# Mutating a nanobody against a bacterial monooxygenase

The target is a bacterial monooxygenase.

Target sequence: MSAEQGTYDWVGIVMAKSAEGDSVARVLGRREDVEVIEQPSFWEIKARDRLVIDFDDVSEELGFEVDGYAIQHEMSTHYGRLVATDDALMLFSDPLEAMEHLSR

Starting nanobody, numbered sequentially along the chain: QVQLQESGGGLEQAGDSLRLSCAASGLTDSRAWMGWFRQAPGKEREFVAYIKWSSGITYYTNSVKGRFTISRDNAKNTVYLQMNSLKPEDTAVYYCARSRRLITGTSGDPDTYWGQGTQVTVSS

Here is the predicted structure of the unmutated complex.
Amino acid sequence: MSAEQGTYDWVGIVMAKSAEGDSVARVLGRREDVEVIEQPSFWEIKARDRLVIDFDDVSEELGFEVDGYAIQHEMSTHYGRLVATDDALMLFSDPLEAMEHLSR
Amino acid sequence: QVQLQESGGGLEQAGDSLRLSCAASGLTDSRAWMGWFRQAPGKEREFVAYIKWSSGITYYTNSVKGRFTISRDNAKNTVYLQMNSLKPEDTAVYYCARSRRLITGTSGDPDTYWGQGTQVTVSS
Repeated sequence: MSAEQGTYDWVGIVMAKSAEGDSVARVLGRREDVEVIEQPSFWEIKARDRLVIDFDDVSEELGFEVDGYAIQHEMSTHYGRLVATDDALMLFSDPLEAMEHLSR
Repeated sequence: QVQLQESGGGLEQAGDSLRLSCAASGLTDSRAWMGWFRQAPGKEREFVAYIKWSSGITYYTNSVKGRFTISRDNAKNTVYLQMNSLKPEDTAVYYCARSRRLITGTSGDPDTYWGQGTQVTVSS
């Protein structure tokens, strides 16, 4: 029995139930491959292999501009390799894929 | 107002390659996702690929990962879909799409601009 490469490689974030966190959960929840789990005081948002949090998408949902610092302030933890660029926070299970986006 | 013009559709055999193009006119908003959905006969339109205009970040549906590549040419306001290792199940009308939001679970986003569609047919 062989596990498919990537079948066990979840990435994810835990977001506070704030205006920013709620907006991130709503934005990411409109994607087919993203699972949003609502808990009493936080959101868990996860995907296999890769998760992209585009700042423009979150800003549009929220109604005002946010950047990676504002989003990360509401993020209590994550799993996967987090890469922050000017345009997005990205999480990767594969470190080689993450390296492709460094120095954005 | 954004207008989208697809080209490059055609008839191919399984295993072959095809490149679709979509030229946008009036594109000035770098915050958009631009890409492709497809609709096979008797099925709902489904997401294929998007690229973020400002950053070049790409997103693909699982069934095309590793086979299809989306890219853009900034100077021509054009996105391309390189479709390799074509399969009969890739047969569909391919629609160019532009939206301010990355929405993959529905083809009905009211903010999406759509092209007219180009037929891709893959025979076995």

All structures and effects on binding described here are computed predictions, not measurements.

## Trial 1: R31→N + S55→Y

With R31→N + S55→Y, predicted binding is far weaker than for the starting design, which remains the parent. In that parent, the binder's R31 in CDR1 forms salt bridges with target D56 and E65, while S55 in CDR2 rests against target D87. The variant has no reliable docking position, so its contacts cannot be read. Removing a positive charge and adding a bulky ring could each be costly, and this trial cannot separate them.

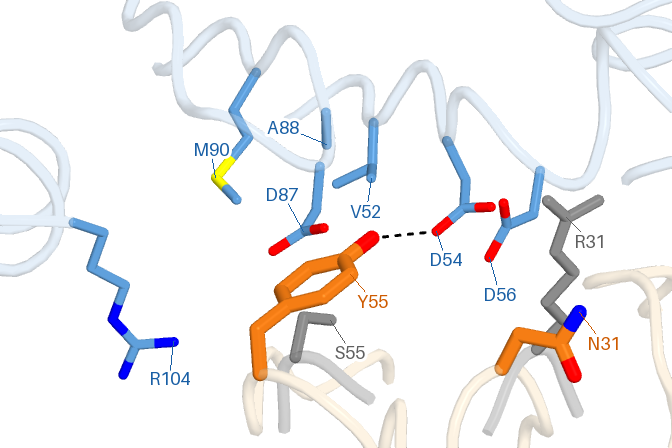
Mutations R31→N + S55→Y near target D54, D56 and D87, with old side chains in gray, new ones in orange and target residues in blue. Dashes in these pictures mark polar contacts in a single prediction; the text follows the consensus of the predictions, so the two can differ.

## Trial 2: I57→R

I57→R is predicted to diminish binding sharply, and the parent is kept. The binder's I57, in CDR2, lies against V52 and M90, hydrophobic residues on the target's strands. With arginine there, the nanobody cannot be placed with confidence. A long, charged side chain is probably a poor substitute on this greasy patch, particularly with target R50 nearby.

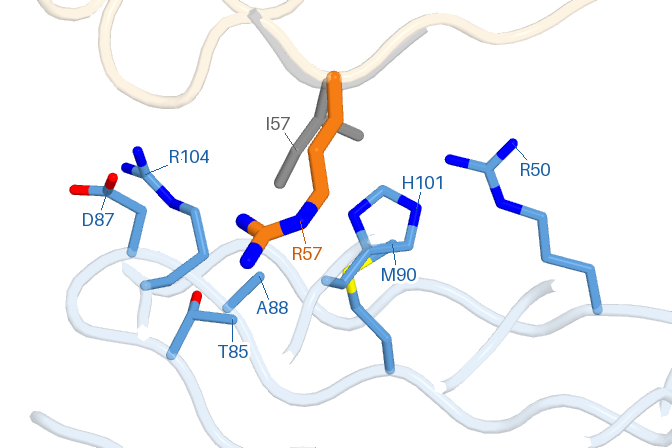
I57→R, with the variant laid onto the parent's pose, near target R50, D87, A88 and M90.

## Trial 3: R31→Q

The R31→Q variant scores below the parent and is set aside. Glutamine still leans on target D56 but, being neutral, gives up the salt bridges to D56 and E65. The effect reaches CDR2, where the binder's K52 loses its packing against target D54 and D56 and its salt bridge to target D57. Touching this acidic surface seems not to be enough without a complementary charge.

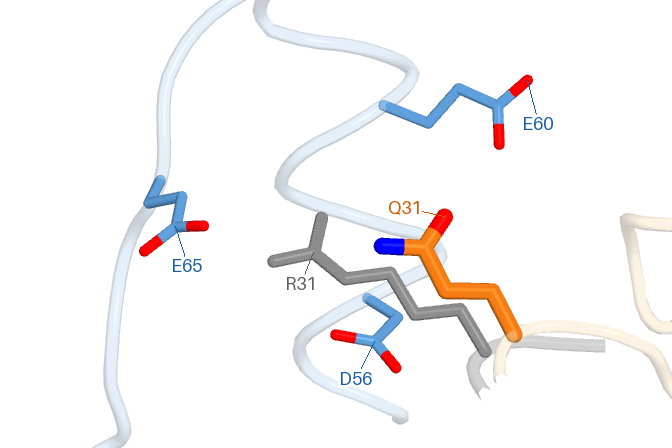
R31→Q beside target D56, E60 and E65.

## Trial 4: S54→R + I103→E

Together, S54→R + I103→E are predicted to strengthen binding, and the double mutant becomes the parent. In CDR2, S54 only grazes target D56, whereas arginine reaches it with a salt bridge. In CDR3, glutamate lies against target R30 as isoleucine did, bringing a negative charge near a positive one, though no salt bridge appears. Both mutations make electrostatic sense, but neither is tested alone, so the gain belongs to the pair.

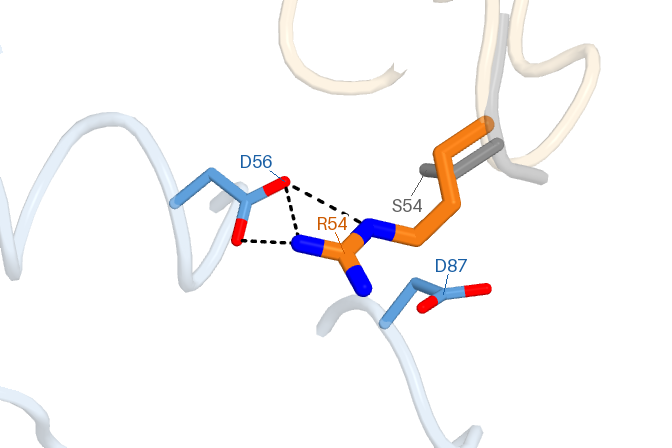
S54→R with target D56 and D87.

## Trial 5: T104→N

After T104→N, the modelled interface deteriorates severely, so threonine stays. The binder's T104 holds CDR3 against the place where a target helix runs into a loop. It makes a backbone-to-backbone hydrogen bond with target R30, bonds to the backbone of target E32, and nestles against target R31 and E32. The asparagine variant yields no trustworthy pose, which suggests that a polar side chain of roughly similar size is not sufficient here.

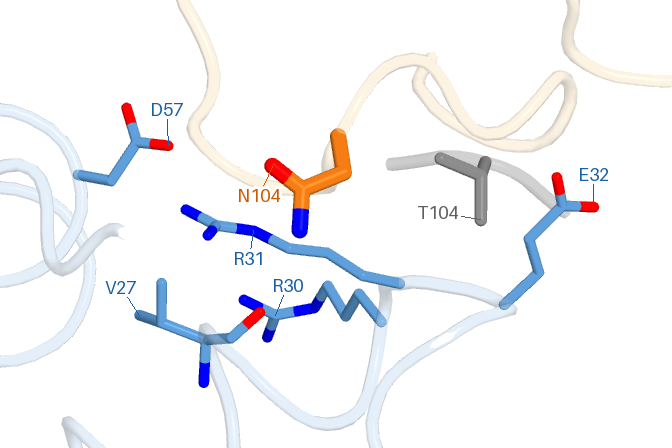
T104→N, with the variant overlaid on the parent's pose, near target R30, R31 and E32.

## Trial 6: S99→D

S99→D is predicted to weaken binding greatly and is dropped. The binder's S99, near the start of CDR3, has no consistent contact with the target, yet the aspartate variant fails to dock convincingly. The contacts do not explain this. One possibility is that the added charge disturbs the shape of the loop.

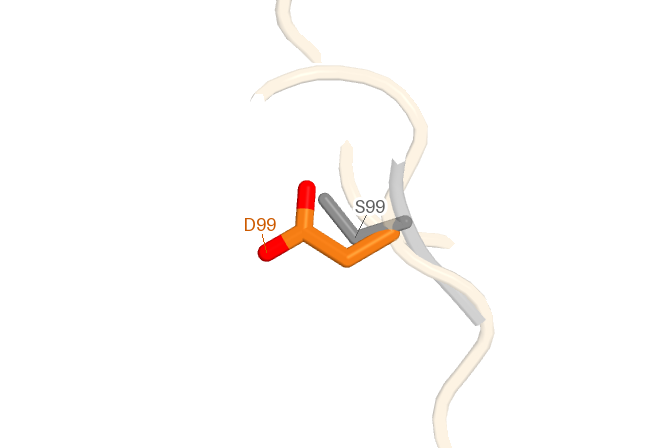
S99→D, with the variant overlaid on the parent's pose and no target residue close enough to draw.

## Trial 7: T104→L

For T104→L, predicted binding is much weaker, and the parent stands. Leucine keeps none of threonine's hydrogen bonds to target R30 and E32 and merely brushes target D33. Elsewhere, the binder's Y59 loses a hydrogen bond to that same aspartate. Leucine has the backbone atoms needed for the bond to R30, so its loss suggests that the larger side chain keeps the loop from seating.

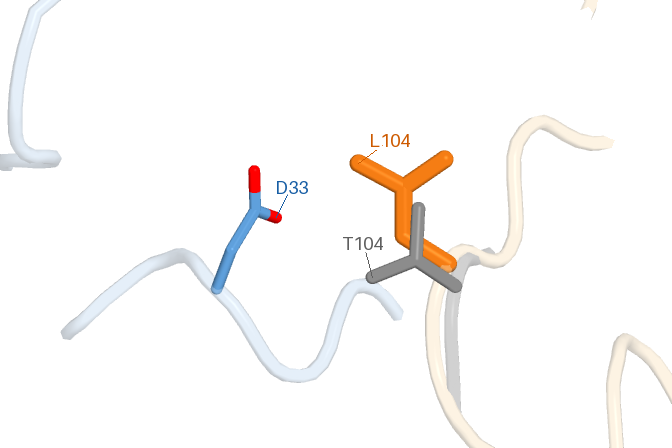
T104→L near target D33, with the parent binder laid onto the new pose.

## Trial 8: T58→D

T58→D is predicted to boost binding and is carried into the new parent. The binder's T58, in CDR2, makes a backbone hydrogen bond to R50 on a target strand. Aspartate preserves that bond and adds a salt bridge to the same arginine. The likely benefit is a complementary charge at a position that the backbone already holds next to its partner.

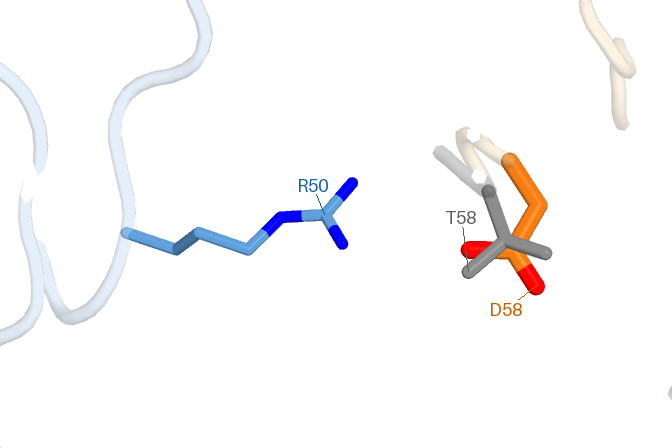
T58→D beside target R50.

## Trial 9: R31→K

R31→K leaves predicted binding essentially unchanged, so the parent keeps its arginine. Lysine still lies against target D56 and pairs with target E65, although the salt bridge to D56 is gone. The binder's R54 also picks up a contact with target D87. Set beside the glutamine result, this suggests that positive charge at binder position 31 matters more than the particular group carrying it.

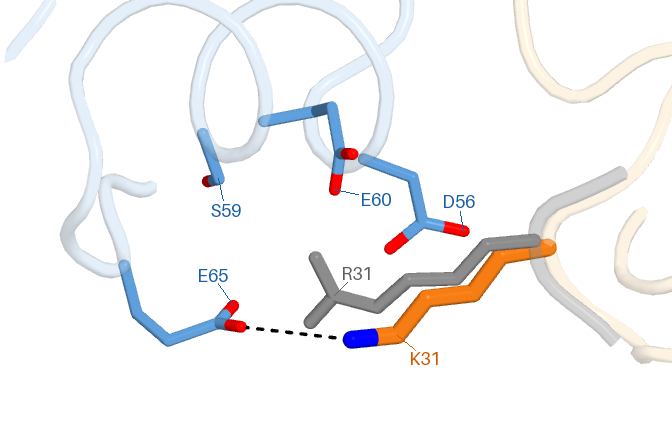
R31→K among target D56, S59, E60 and E65.

## Trial 10: T104→Q

The T104→Q variant scores far below the parent and is not retained. Glutamine makes no lasting contact with the target, so the hydrogen bonds to target R30 and E32 disappear. The binder's R101 leaves target R30 and gains a salt bridge to target E60, as though CDR3 has shifted. That new ion pair evidently does not make up for the lost threonine contacts.

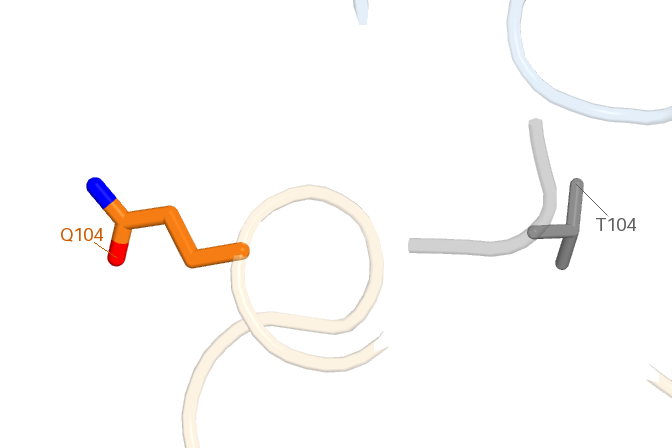
T104→Q, with the parent binder laid onto the new pose and no target residue within drawing range.

## Trial 11: T104→Y

With T104→Y, the modelled interface deteriorates markedly, and the parent is unchanged. Tyrosine does lie against target R30 and R31, but it makes none of threonine's hydrogen bonds. The binder's R101 and E103 both lose their packing against target R30, and R101 now touches target E60. A large ring can find surface to cover here, but apparently at the cost of the loop's close fit to the target backbone.

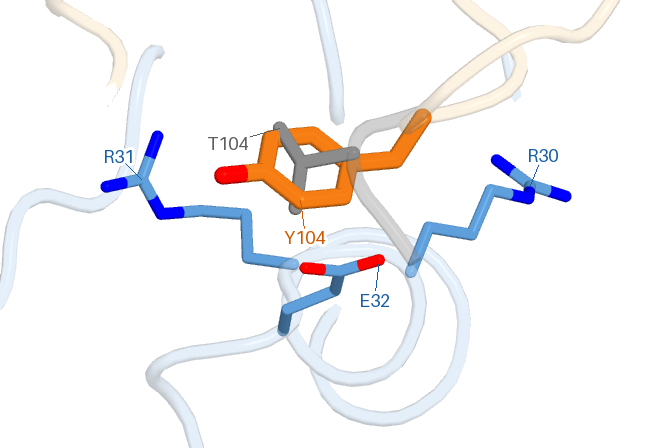
T104→Y against target R30, R31 and E32.

## Trial 12: E103→D + T104→Q

Combining E103→D + T104→Q is predicted to diminish binding severely, and neither mutation is kept. The shorter aspartate hardly reaches target R30, while glutamine only skims target R31, E32 and D33. The binder's R101 again comes away from target R30, and a backbone hydrogen bond appears between binder G56 and target R104. Since T104→Q alone already carries a large predicted penalty, the trial says little about aspartate at position 103.

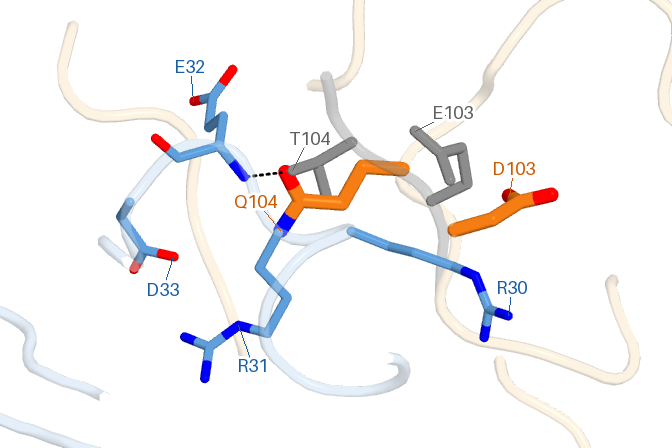
E103→D + T104→Q near target R30, R31, E32 and D33.

## Trial 13: W33→Y

The modelled interface improves with W33→Y, which joins the parent. In CDR1, the binder's W33 lies against target D54 and D57 and hydrogen-bonds to D57. Tyrosine keeps both the bond and the packing with D57 but no longer touches D54. Meanwhile, binder R54 gains contact with target D87, and binder T104 loses contact with target R31. These exchanges do not clearly account for the gain, though a smaller ring with a hydroxyl may sit more comfortably among the carboxylates.

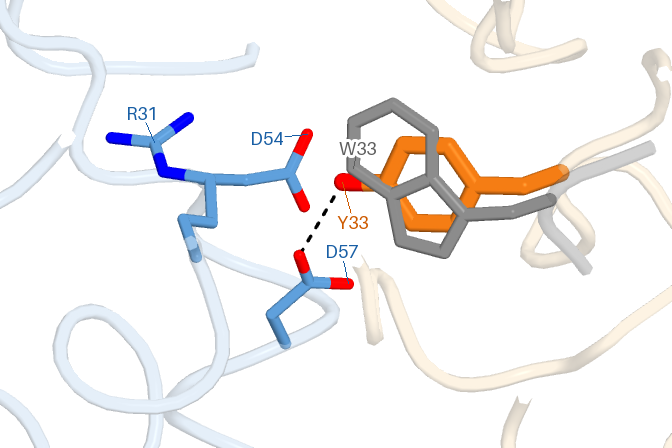
W33→Y with target R31, D54 and D57.

## Trial 14: R54→Y

R54→Y is predicted to weaken binding drastically, so arginine remains. In the parent, the binder's R54 touches target D56 and D87 and forms a salt bridge with D56. No dependable pose emerges for the tyrosine variant. Lost charge may contribute, but the starting design docks with a neutral serine here, so the bulk and rigidity of the ring are probably involved as well.

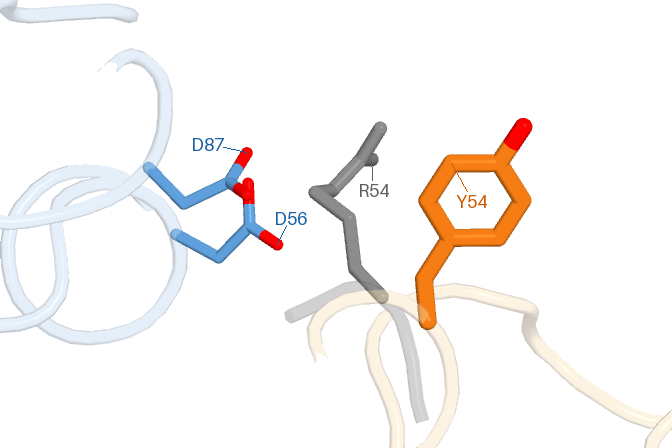
R54→Y, with the variant superposed on the parent's pose, near target D56 and D87.

## Trial 15: S55→F

Predicted binding is far weaker with S55→F, and the mutation is discarded. Serine touches target D87, while phenylalanine spreads across target D54 and D87. Its neighbours seem to pay for this: binder K52 loses its packing against target D54, and binder R54 loses its packing against target D56 and D87, despite gaining a salt bridge to D87. A hydrophobic ring probably crowds this charged cluster. Tyrosine may have done the same in trial 1, although a second mutation clouds that case.

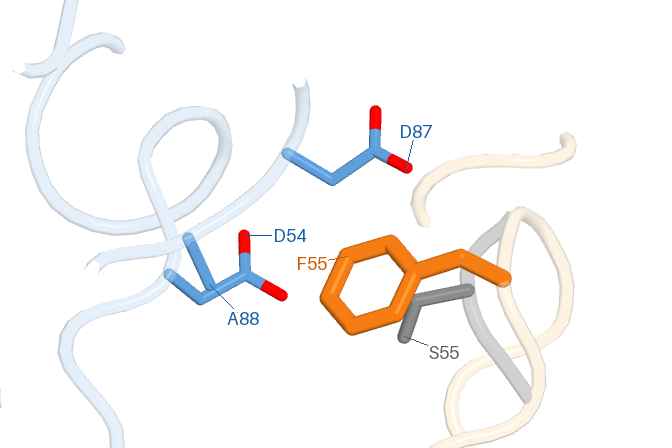
S55→F next to target D54, D87 and A88.

## Trial 16: R31→H

R31→H scores below the parent, which is retained. Like glutamine, histidine stays against target D56 but forms no salt bridge with it or with target E65. Histidine is shorter than arginine and mostly uncharged at neutral pH. Because lysine is tolerated and these two are not, binder position 31 appears to need a long side chain with a dependable positive charge.

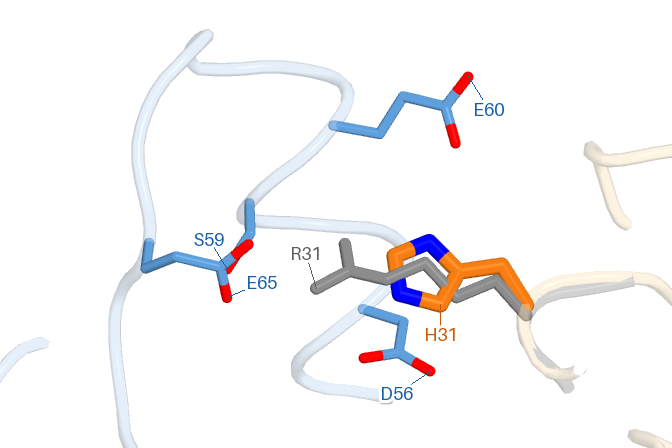
R31→H among target D56, S59, E60 and E65.

## Trial 17: Y33→K

Y33→K is predicted to diminish binding heavily, and tyrosine is kept. Lysine forms a salt bridge with target D57 in place of the ring's packing and hydrogen bond. The binder's K52 and R54 both lose their packing against target D56, and R54 also leaves target D87. New contacts from binder Y59 and K65 to target D33 hint that the nanobody has shifted. Even facing an aspartate, this position seems to need an aromatic ring, perhaps to support the basic side chains around it.

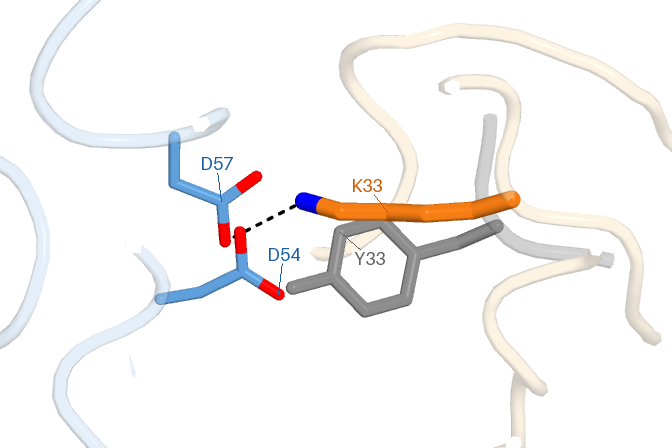
Y33→K beside target D54 and D57.

## Trial 18: E103→P

The E103→P variant scores far below the parent and is not adopted. Glutamate rests against target R30, whereas proline has no steady partner on the target. Next door, the binder's T104 loses its hydrogen bonds to the backbone of target R30 and E32. Proline restricts backbone geometry, so it probably bends CDR3 away from the shape those bonds require.

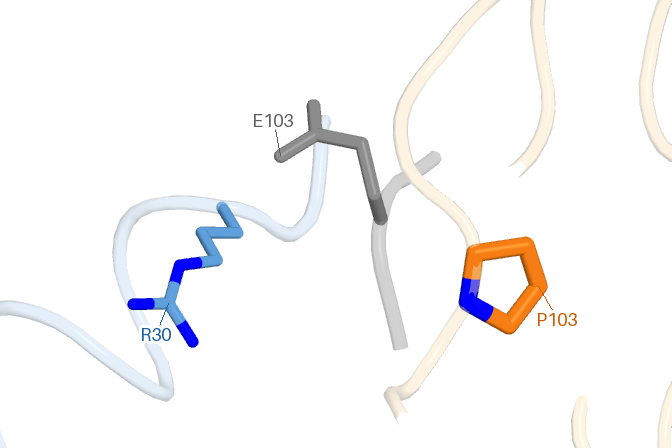
E103→P near target R30.

## The best design

The best design is the parent established in trial 13, carrying W33→Y + S54→R + T58→D + I103→E. Its predicted binding is far stronger than that of the starting nanobody, and its interface is modelled with confidence.

Final sequence: QVQLQESGGGLEQAGDSLRLSCAASGLTDSRAYMGWFRQAPGKEREFVAYIKWRSGIDYYTNSVKGRFTISRDNAKNTVYLQMNSLKPEDTAVYYCARSRRLETGTSGDPDTYWGQGTQVTVSS

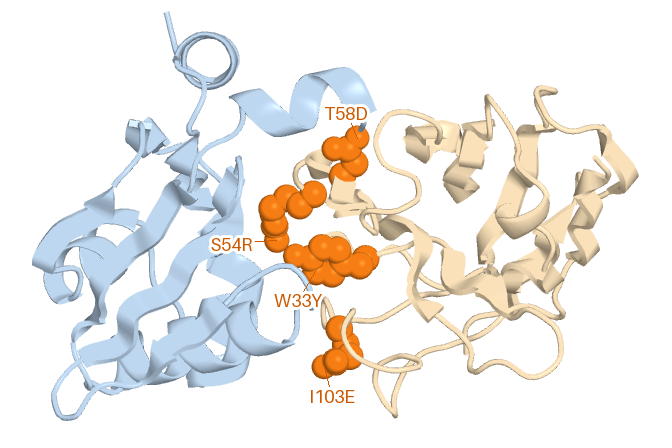
The whole final complex, with the target in pale blue, the binder in pale orange and the side chains that differ from the start as orange spheres.

## What this target wants from a binder

The predictions favor long, positively charged side chains facing the target's acidic patch of D54, D56, D57 and E65. Binder R31, K52 and R54 supply them, with lysine doing about as well as arginine at position 31, and binder R100 pairs with nearby target E60. Position 33 is best served by an aromatic hydrogen-bond donor, tyrosine ahead of tryptophan, and position 55 by a small residue such as serine.

Along the target's strands, the predictions favor a hydrophobic residue at binder position 57, covering target V52 and M90, and aspartate at position 58 beside target R50. The final model shows the backbone hydrogen bond from that aspartate, but not the salt bridge seen when it was introduced.

In CDR3, they favor keeping T104, whose compact, branched side chain seems to let the loop bond to the target backbone at R30 and E32. Every replacement tried there is predicted to weaken binding greatly. Glutamate at position 103 fits against target R30, though its benefit is seen only together with R54.

The predictions argue against neutral residues at binder position 31, aromatic rings at 54 or 55, arginine at 57, aspartate at 99 and proline at 103. They also disfavor lysine at 33, where a new salt bridge comes at the expense of the surrounding packing.